# Fitting a minibinder to an LprI-like domain

A tyrosine stood out on a helix near the C-terminal end of the target, offering both a flat ring for packing and a hydroxyl for hydrogen bonding. That target was a lysozyme inhibitor LprI-like N-terminal domain-containing protein from Alphaproteobacteria, and its designed partner was a 92-residue minibinder.

Target sequence: MTRPTAACVLIAVMAAPMALSQDLNCENPTTQVEMTGCAAKQYEAADVDLNLAYGLARDMAARLDESLAEGQTASVILLRDAQRAWIDYRDQACSVESTLARGGSMQSQLFYICLERLTRQRTEDLRLFGEVN

Starting binder sequence: MKRYDELSEEDKEEVERLLNEEILGLSGGLSVYVYLIFLNADNPIDFVEELKRIREEDLSDKEKIERLREFFKDDPDMLERLDELEDSRFNY

In silico complex, binder last:
């Protein structure tokens, strides 16, 4: 395993004892830091919704598995494997999309906007599955 | 040593450029906390260098979080944020 040799100044700085408050203005962001941080928080909210929708979908899959025949693959296993594959796809697809802004200050913002978009799309698909009557 | 918001505009631009390259290799969940940690870190350049070392080691997300805990061992607010990440994002 080869590691590059780099001159790295390790400066141990004690964090200030006061509470560190980061108030991002997400109602009217005006700096790139605010825009990127707010996009990250919006993705975080979408991820929370995804996890809830996944739980509903898993409950439906478990109900379908109550009638699972010998030799059949469980719906909960298929769902879990699909979700893992989708997460990998999402993260890689959005990394590619963010390179449209590579070298610029908007690159991470574009990444988080993409993550939110794809996560909300998957959430709707999971909700549709979980709500089948 | 300066937090990101205390840097000159030139230094902000450079350190943000460096961070952007390190985010490319992260999962969506970890990347959120990395960015928020970056904004609060007392020395964002040192933090980005630690991210670079972590990326070069091909670690799992859980292993990356443990490396970040060691990096922030004297920062209890940051350790609490890392606890929130682990609790909420690795349930698949």
């Amino acid at each position: 395993m080869t590691r590059p040799t780099a001159a790295c100044v390790l400066i141990a700085v004690m964090a200030a004892p006061m509470a560190l408050s980061q108030d991002l203005n997400c109602e009217n962001p005006t700096t790139q830091v605010e825009m990127t941080g707010c996009a990250a928080k919006q993705y975080e909210a979408a991820d929370v919704d995804l996890n809830l929708a996944y739980g509903l979908a898993r409950d439906m899959a478990a109900r379908l598995d109550e009638s699972l025949a010998e030799g059949q693959t469980a719906s909960v296993i298929l769902l879990r494997d699909a979700q893992r594959a989708w997460i990998d796809y999402r993260d890689q697809a959005c990394s590619v999309e963010s390179t449209l802004a590579r070298g610029g200050s908007m690159q991470s913002q574009l990444f988080y906007i993409c993550l939110e978009r794809l996560t909300r799309q998957r959430t709707e698909d999971l909700r549709l599955f979980g709500e089948v009557n | 040593m300066k937090r990101y918001d205390e840097l000159s505009e030139e230094d902000k631009e450079e350190v943000e450029r460096l961070l952007n390259e390190e985010i490319l290799g992260l999962s969506g969940g970890l990347s959120v906390y990395v960015y928020l940690i970056f904004l609060n870190a007392d020395n964002p350049i040192d933090f980005v260098e630690e991210l670079k070392r972590i990326r070069e080691e091909d670690l799992s997300d859980k292993e990356k979080i443990e490396r970040l805990r060691e990096f922030f061992k004297d920062d209890p607010d940051m350790l609490e944020r890392l606890d929130e990440l682990e609790d909420s994002r690795f349930n698949y």

All structures and binding effects described here were computed, and none was measured. Each mutant was made from, and compared with, the best design up to that point, called the parent sequence. The starting design had no reliably predicted position on the target.

## The binder's N-terminal loop and first two helices

The predicted binding call for Glu21Val, in binder helix 1, was essentially no change. Exchanging a carboxylate for a branched hydrocarbon left the binder's placement uncertain, and the parent sequence was kept.

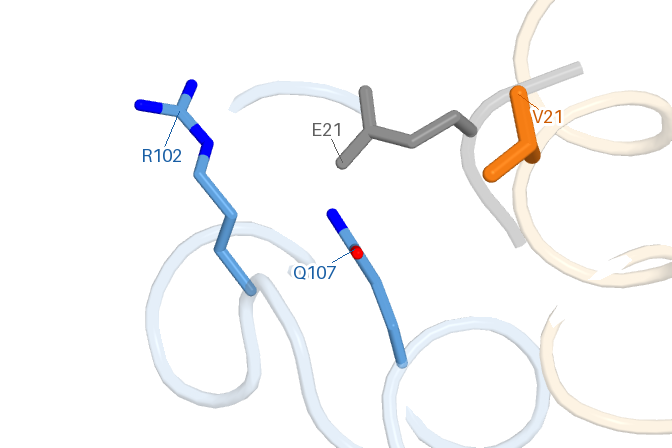
Glu21Val is shown with target Arg102 and Gln107, with the old side chain in gray, the new one in orange and target residues in blue. The close-ups each come from a single predicted structure, whose polar contacts are dashed; the description keeps to bonds found in a majority of the models.

According to the structural model, Tyr35Arg in helix 2 decreased binding to the target. A flexible, positive side chain replaced an aromatic ring, but neither version docked convincingly, so no contact could account for the loss. Tyr35 stayed.

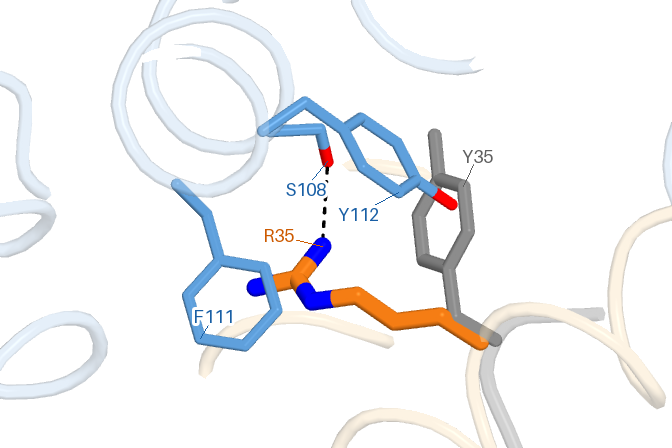
Tyr35Arg is shown with target Ser108, Phe111 and Tyr112, with the old binder laid onto the new pose.

The Ser31Gly mutant, also altered in helix 2, seemed to have lower affinity than the parent sequence in the prediction. Glycine tends to loosen helices, which may have mattered, although there was no dependable interface to inspect. The change was dropped.

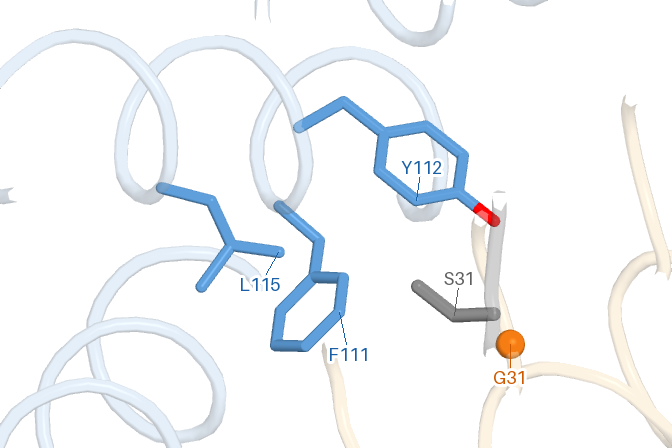
Ser31Gly is shown with target Phe111, Tyr112 and Leu115.

With the parent sequence as the baseline, Tyr4Arg in the N-terminal loop lowered predicted affinity. The binder's position was unresolved before and after, leaving the cause unknown, and Tyr4 was retained.

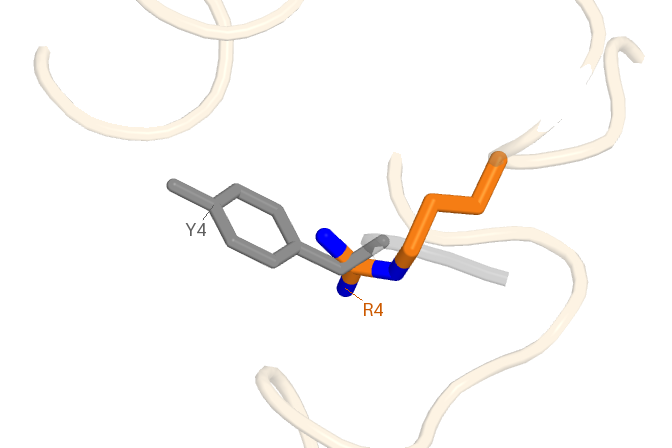
Tyr4Arg is shown with the old binder laid onto the new pose and no target residue near enough to draw.

The computed binding call for Val32Ala, in helix 2, was a large gain. The binder now took up a defined position, with Ala32 nestled against target Ala40, Tyr43 and Tyr112. Valine's branched side chain had probably been too bulky for this spot, whereas a lone methyl group could let the helices approach closely. Alanine's greater preference for helices may also have helped. This mutant became the parent sequence.

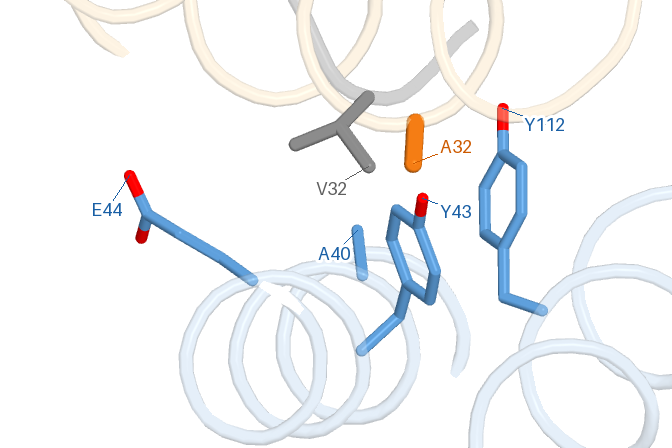
Val32Ala is shown with target Ala40, Tyr43, Glu44 and Tyr112.

## The binder's C-terminus

In the structural model, Tyr92Leu, at the tip of the binder's C-terminal loop, decreased binding. Tyr92 had lain against target Tyr54, Gln83 and Ile87, with a hydrogen bond to Asn51 and a backbone hydrogen bond to Arg84. Leucine kept only the packing with Tyr54 and Gln83. Contacts elsewhere were both gained and lost, but the simplest reading was that this patch suited a broad ring with a polar tip. The change was discarded.

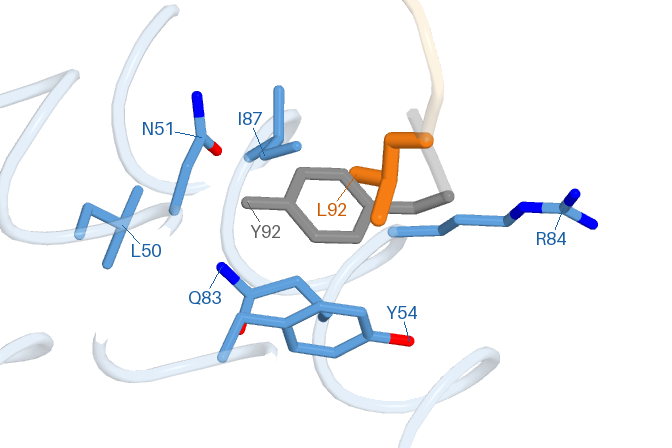
Tyr92Leu is shown with target Asn51, Tyr54, Gln83, Arg84 and Ile87.

The Tyr92Asp mutant's predicted affinity appeared far lower than that of the parent sequence. With the tyrosine gone, the binder could no longer be placed reliably. Aspartate might have seemed a natural partner for target Arg84, but a short, charged side chain was presumably a poor cover for Tyr54 and Ile87, even poorer than leucine. Tyr92 remained.

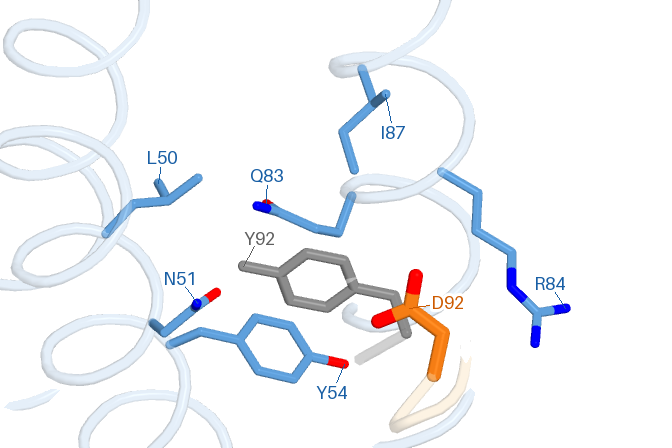
Tyr92Asp is shown laid onto the earlier design's pose, with target Asn51, Tyr54, Gln83, Arg84 and Ile87.

## Helix 2 and the surface around target Tyr112

Taking the parent sequence as the baseline, Ser31Gly, now made alongside Ala32, lowered computed affinity. Ser31 had packed against target Tyr112 and hydrogen-bonded to it through both backbone and side chain. Glycine preserved only the backbone bond, suggesting that the small serine side chain did useful work at the interface, beyond any effect on helix stability. Serine was kept.

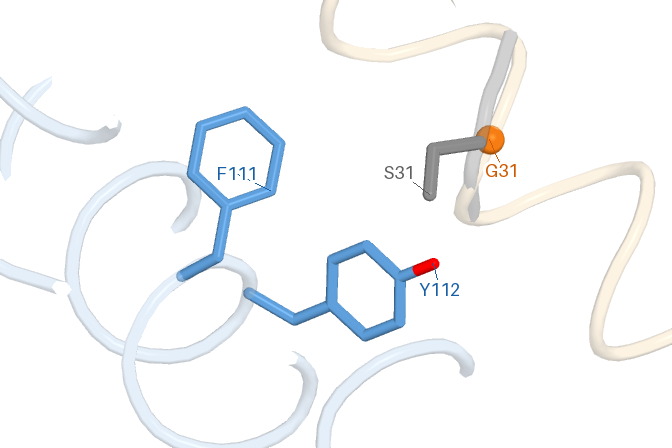
Ser31Gly is shown with target Phe111 and Tyr112.

For Tyr35Glu, the predicted call was a large loss of binding. The binder's tyrosine had rested across target Thr36, Gly37 and Tyr112, whereas the glutamate mutant had no dependable placement. A glycine leaves a flat stretch on a helix, which a ring can cover well and a charged group cannot without shedding water. That explanation was also compatible with the earlier arginine result, and Tyr35 stayed.

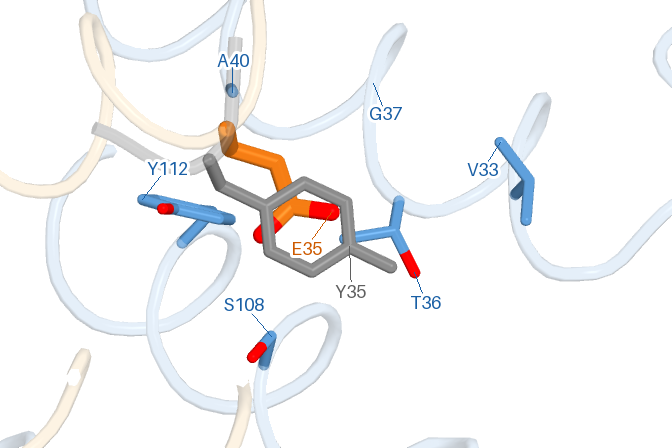
Tyr35Glu is shown with target Val33, Thr36, Gly37 and Tyr112.

The structural model indicated that Ser31Asp greatly decreased binding. Where serine had bonded to and packed against target Tyr112, aspartate only grazed it. Binder Ala32 also lost contact with target Ala40, and a new backbone hydrogen bond from binder Gly28 to target Asp91 did not make up the difference. Extra bulk and charge here were apparently more disruptive than having no side chain at all, and the change was rejected.

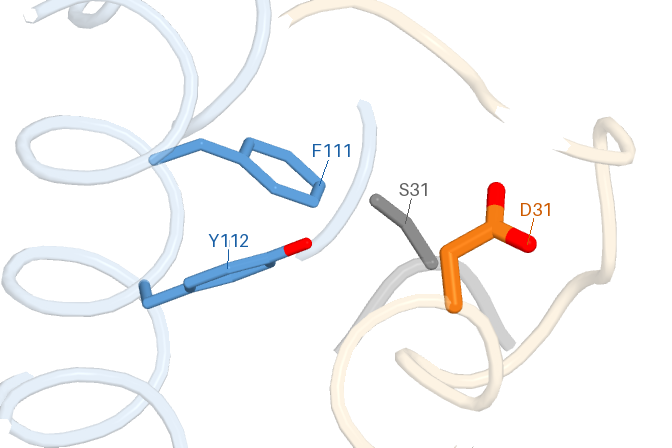
Ser31Asp is shown with target Phe111 and Tyr112.

## Helix 2 beside target Ala40, Lys41 and Glu44

Compared with the parent sequence, the Leu36Phe mutant seemed to have much lower modelled affinity. Leu36, about one helical turn beyond Ala32, had fitted against target Ala40, Lys41 and Glu44; the last two, though charged, have hydrocarbon stems that a leucine can lean on. With phenylalanine, no trustworthy arrangement emerged. The side chain was still hydrophobic, so its larger, rigid shape was the likely problem. Leucine was retained.

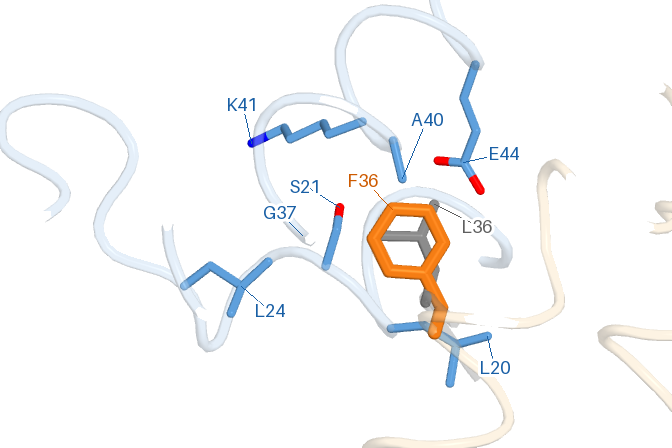
Leu36Phe is shown with target Leu24, Gly37, Ala40, Lys41 and Glu44.

Against the same baseline, Leu36His sharply lowered predicted affinity. Leucine's packing again gave way to an uncertain complex. Histidine is smaller and more polar than phenylalanine, so the two results together suggested that a flat ring fitted this site less well than an aliphatic branch. The parent sequence stood.

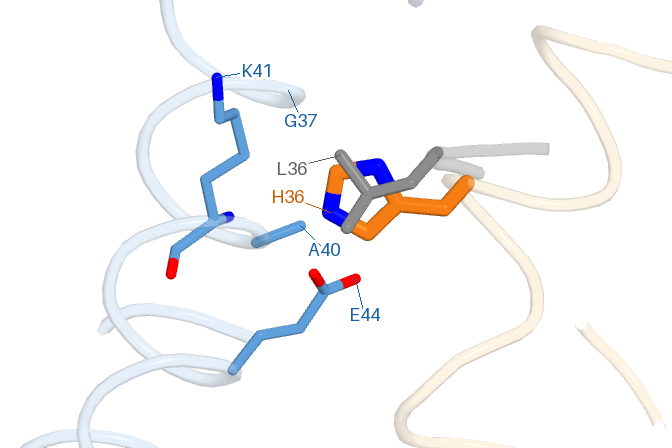
Leu36His is shown with target Gly37, Ala40, Lys41 and Glu44.

## Helix 1 beside target Val33

The computed call for Glu16Phe, in helix 1, was a gain in binding. Glutamate had touched target Val33, while phenylalanine lay against both Val33 and Gln32. A nonpolar ring was plausibly a better neighbor for valine than a charged side chain.

Hydrogen bonds also appeared from binder Asn20 to target Ser108, from the binder's Gly28 backbone to target Asp91, and from binder Tyr35 to the target's Val33 backbone. Meanwhile, binder Tyr33 lost its packing with target Tyr43, and binder Arg81 its salt bridge with target Glu44. The benefit may therefore have reflected a wider resettling. Phe16 joined Ala32 in the parent sequence.

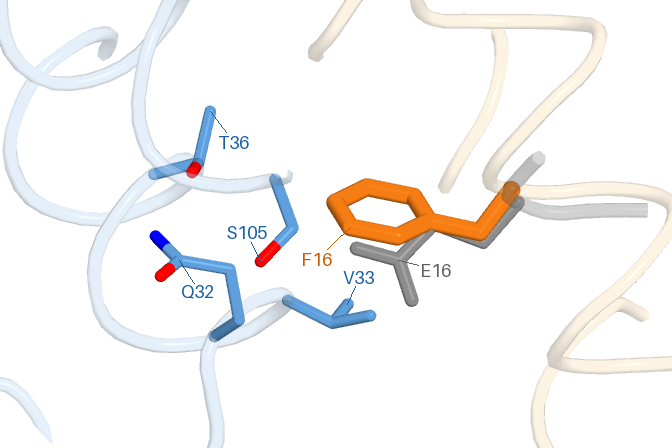
Glu16Phe is shown with target Gln32, Val33, Thr36 and Ser105.

## Along helix 2, from target Tyr43 to the loop at Gln22

According to the model, Ala32Leu strongly decreased binding. Leucine still met target Ala40 and Tyr43, but touched Glu44 in place of Tyr112, and the binder shifted. Binder Ser31 lost its side-chain hydrogen bond to target Tyr112, while binder Tyr33 lost its packing with target Glu44 and its hydrogen bond to Asp47. Together with the original valine, this suggested a tight size limit, beyond which residue 32 displaced its neighbors. Alanine stayed.

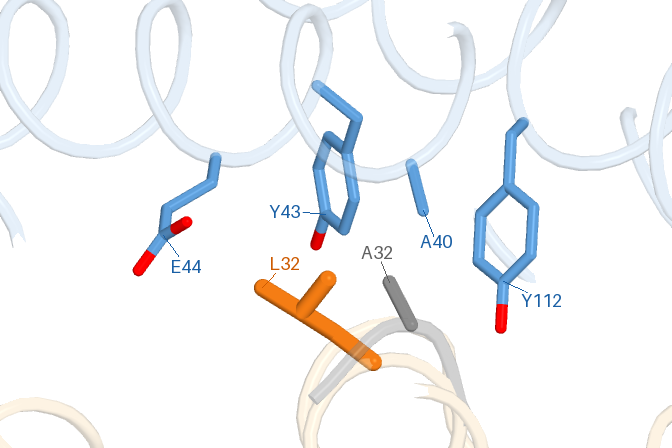
Ala32Leu is shown with target Ala40, Tyr43, Glu44 and Tyr112.

The Asn40Gln mutant, altered farther along helix 2, appeared to have higher predicted affinity than the parent sequence. Asparagine had leaned on Leu20 in a target loop, whereas glutamine packed against and hydrogen-bonded to Gln22 in that loop. Binder Leu36 also gained contact with target Gly37. The extra methylene probably gave the amide enough reach to find a polar partner, and the change was carried forward.

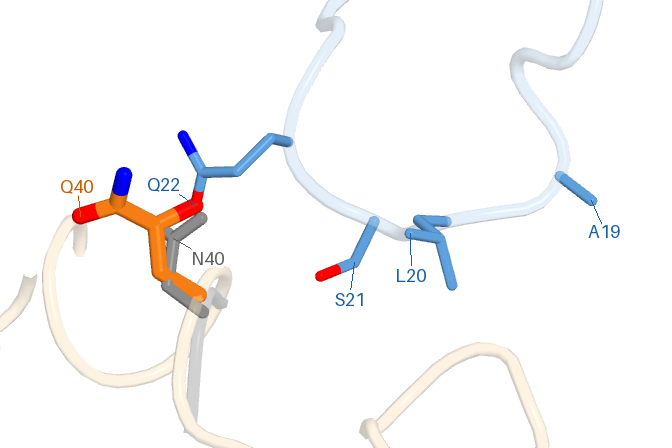
Asn40Gln is shown with target Ala19, Leu20, Ser21 and Gln22.

## Helix 1 beside target Ser108

With the updated parent sequence as the baseline, Asn20Asp in helix 1 lowered computed affinity. Both side chains hydrogen-bonded to target Ser108, so that contact did not explain the difference. Binder Phe16 did lose its packing with target Gln32, and partly burying a negative charge may have carried a cost. Asn20 was kept.

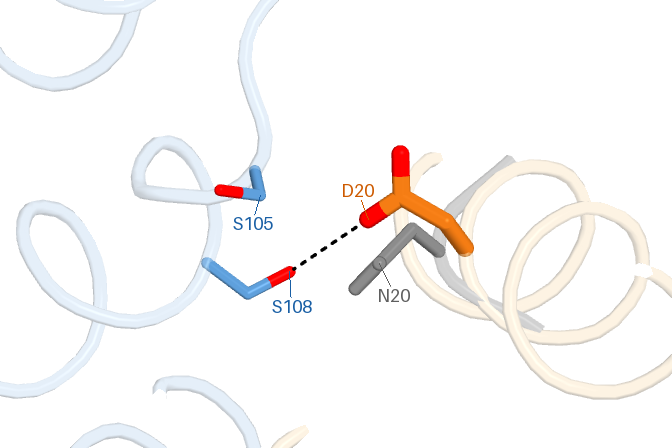
Asn20Asp is shown with target Ser105 and Ser108.

## The interface as a whole

The best design overall carried Glu16Phe + Val32Ala + Asn40Gln. It was predicted to bind far better than the starting design, through a confidently modelled interface.

Final binder sequence: MKRYDELSEEDKEEVFRLLNEEILGLSGGLSAYVYLIFLQADNPIDFVEELKRIREEDLSDKEKIERLREFFKDDPDMLERLDELEDSRFNY

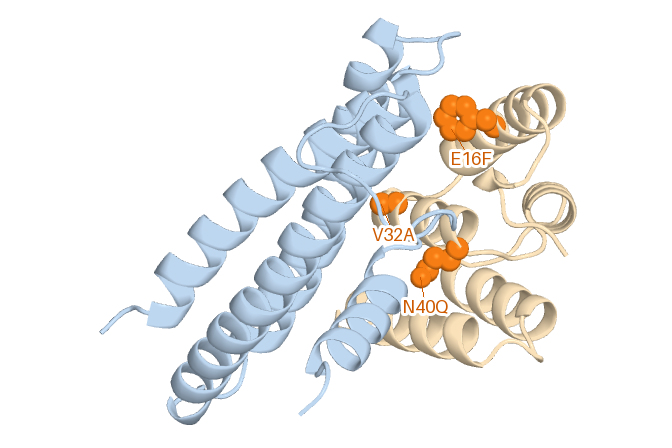
The whole final complex is shown with the target in pale blue, the binder in pale orange and the side chains that differ from the start as orange spheres.

The predictions favored a binder that laid helix 2 closely against target Ala40 and Tyr112. On that helix they preferred a small hydrogen-bonding serine at position 31, a compact alanine at 32, a tyrosine ring at 35, an aliphatic leucine at 36, and an amide at 40 long enough to reach target Gln22. Around this center, they favored a hydrophobic ring at binder position 16, a neutral amide at 20, and a tyrosine at 92 that could both pack and hydrogen-bond.

They argued against extra bulk at binder position 32, rings at 36, glycine at 31, arginine at 4 or 35, and loss of the ring at 92. New negative charges at positions 20, 31, 35 and 92 all reduced predicted binding, severely so at the last three.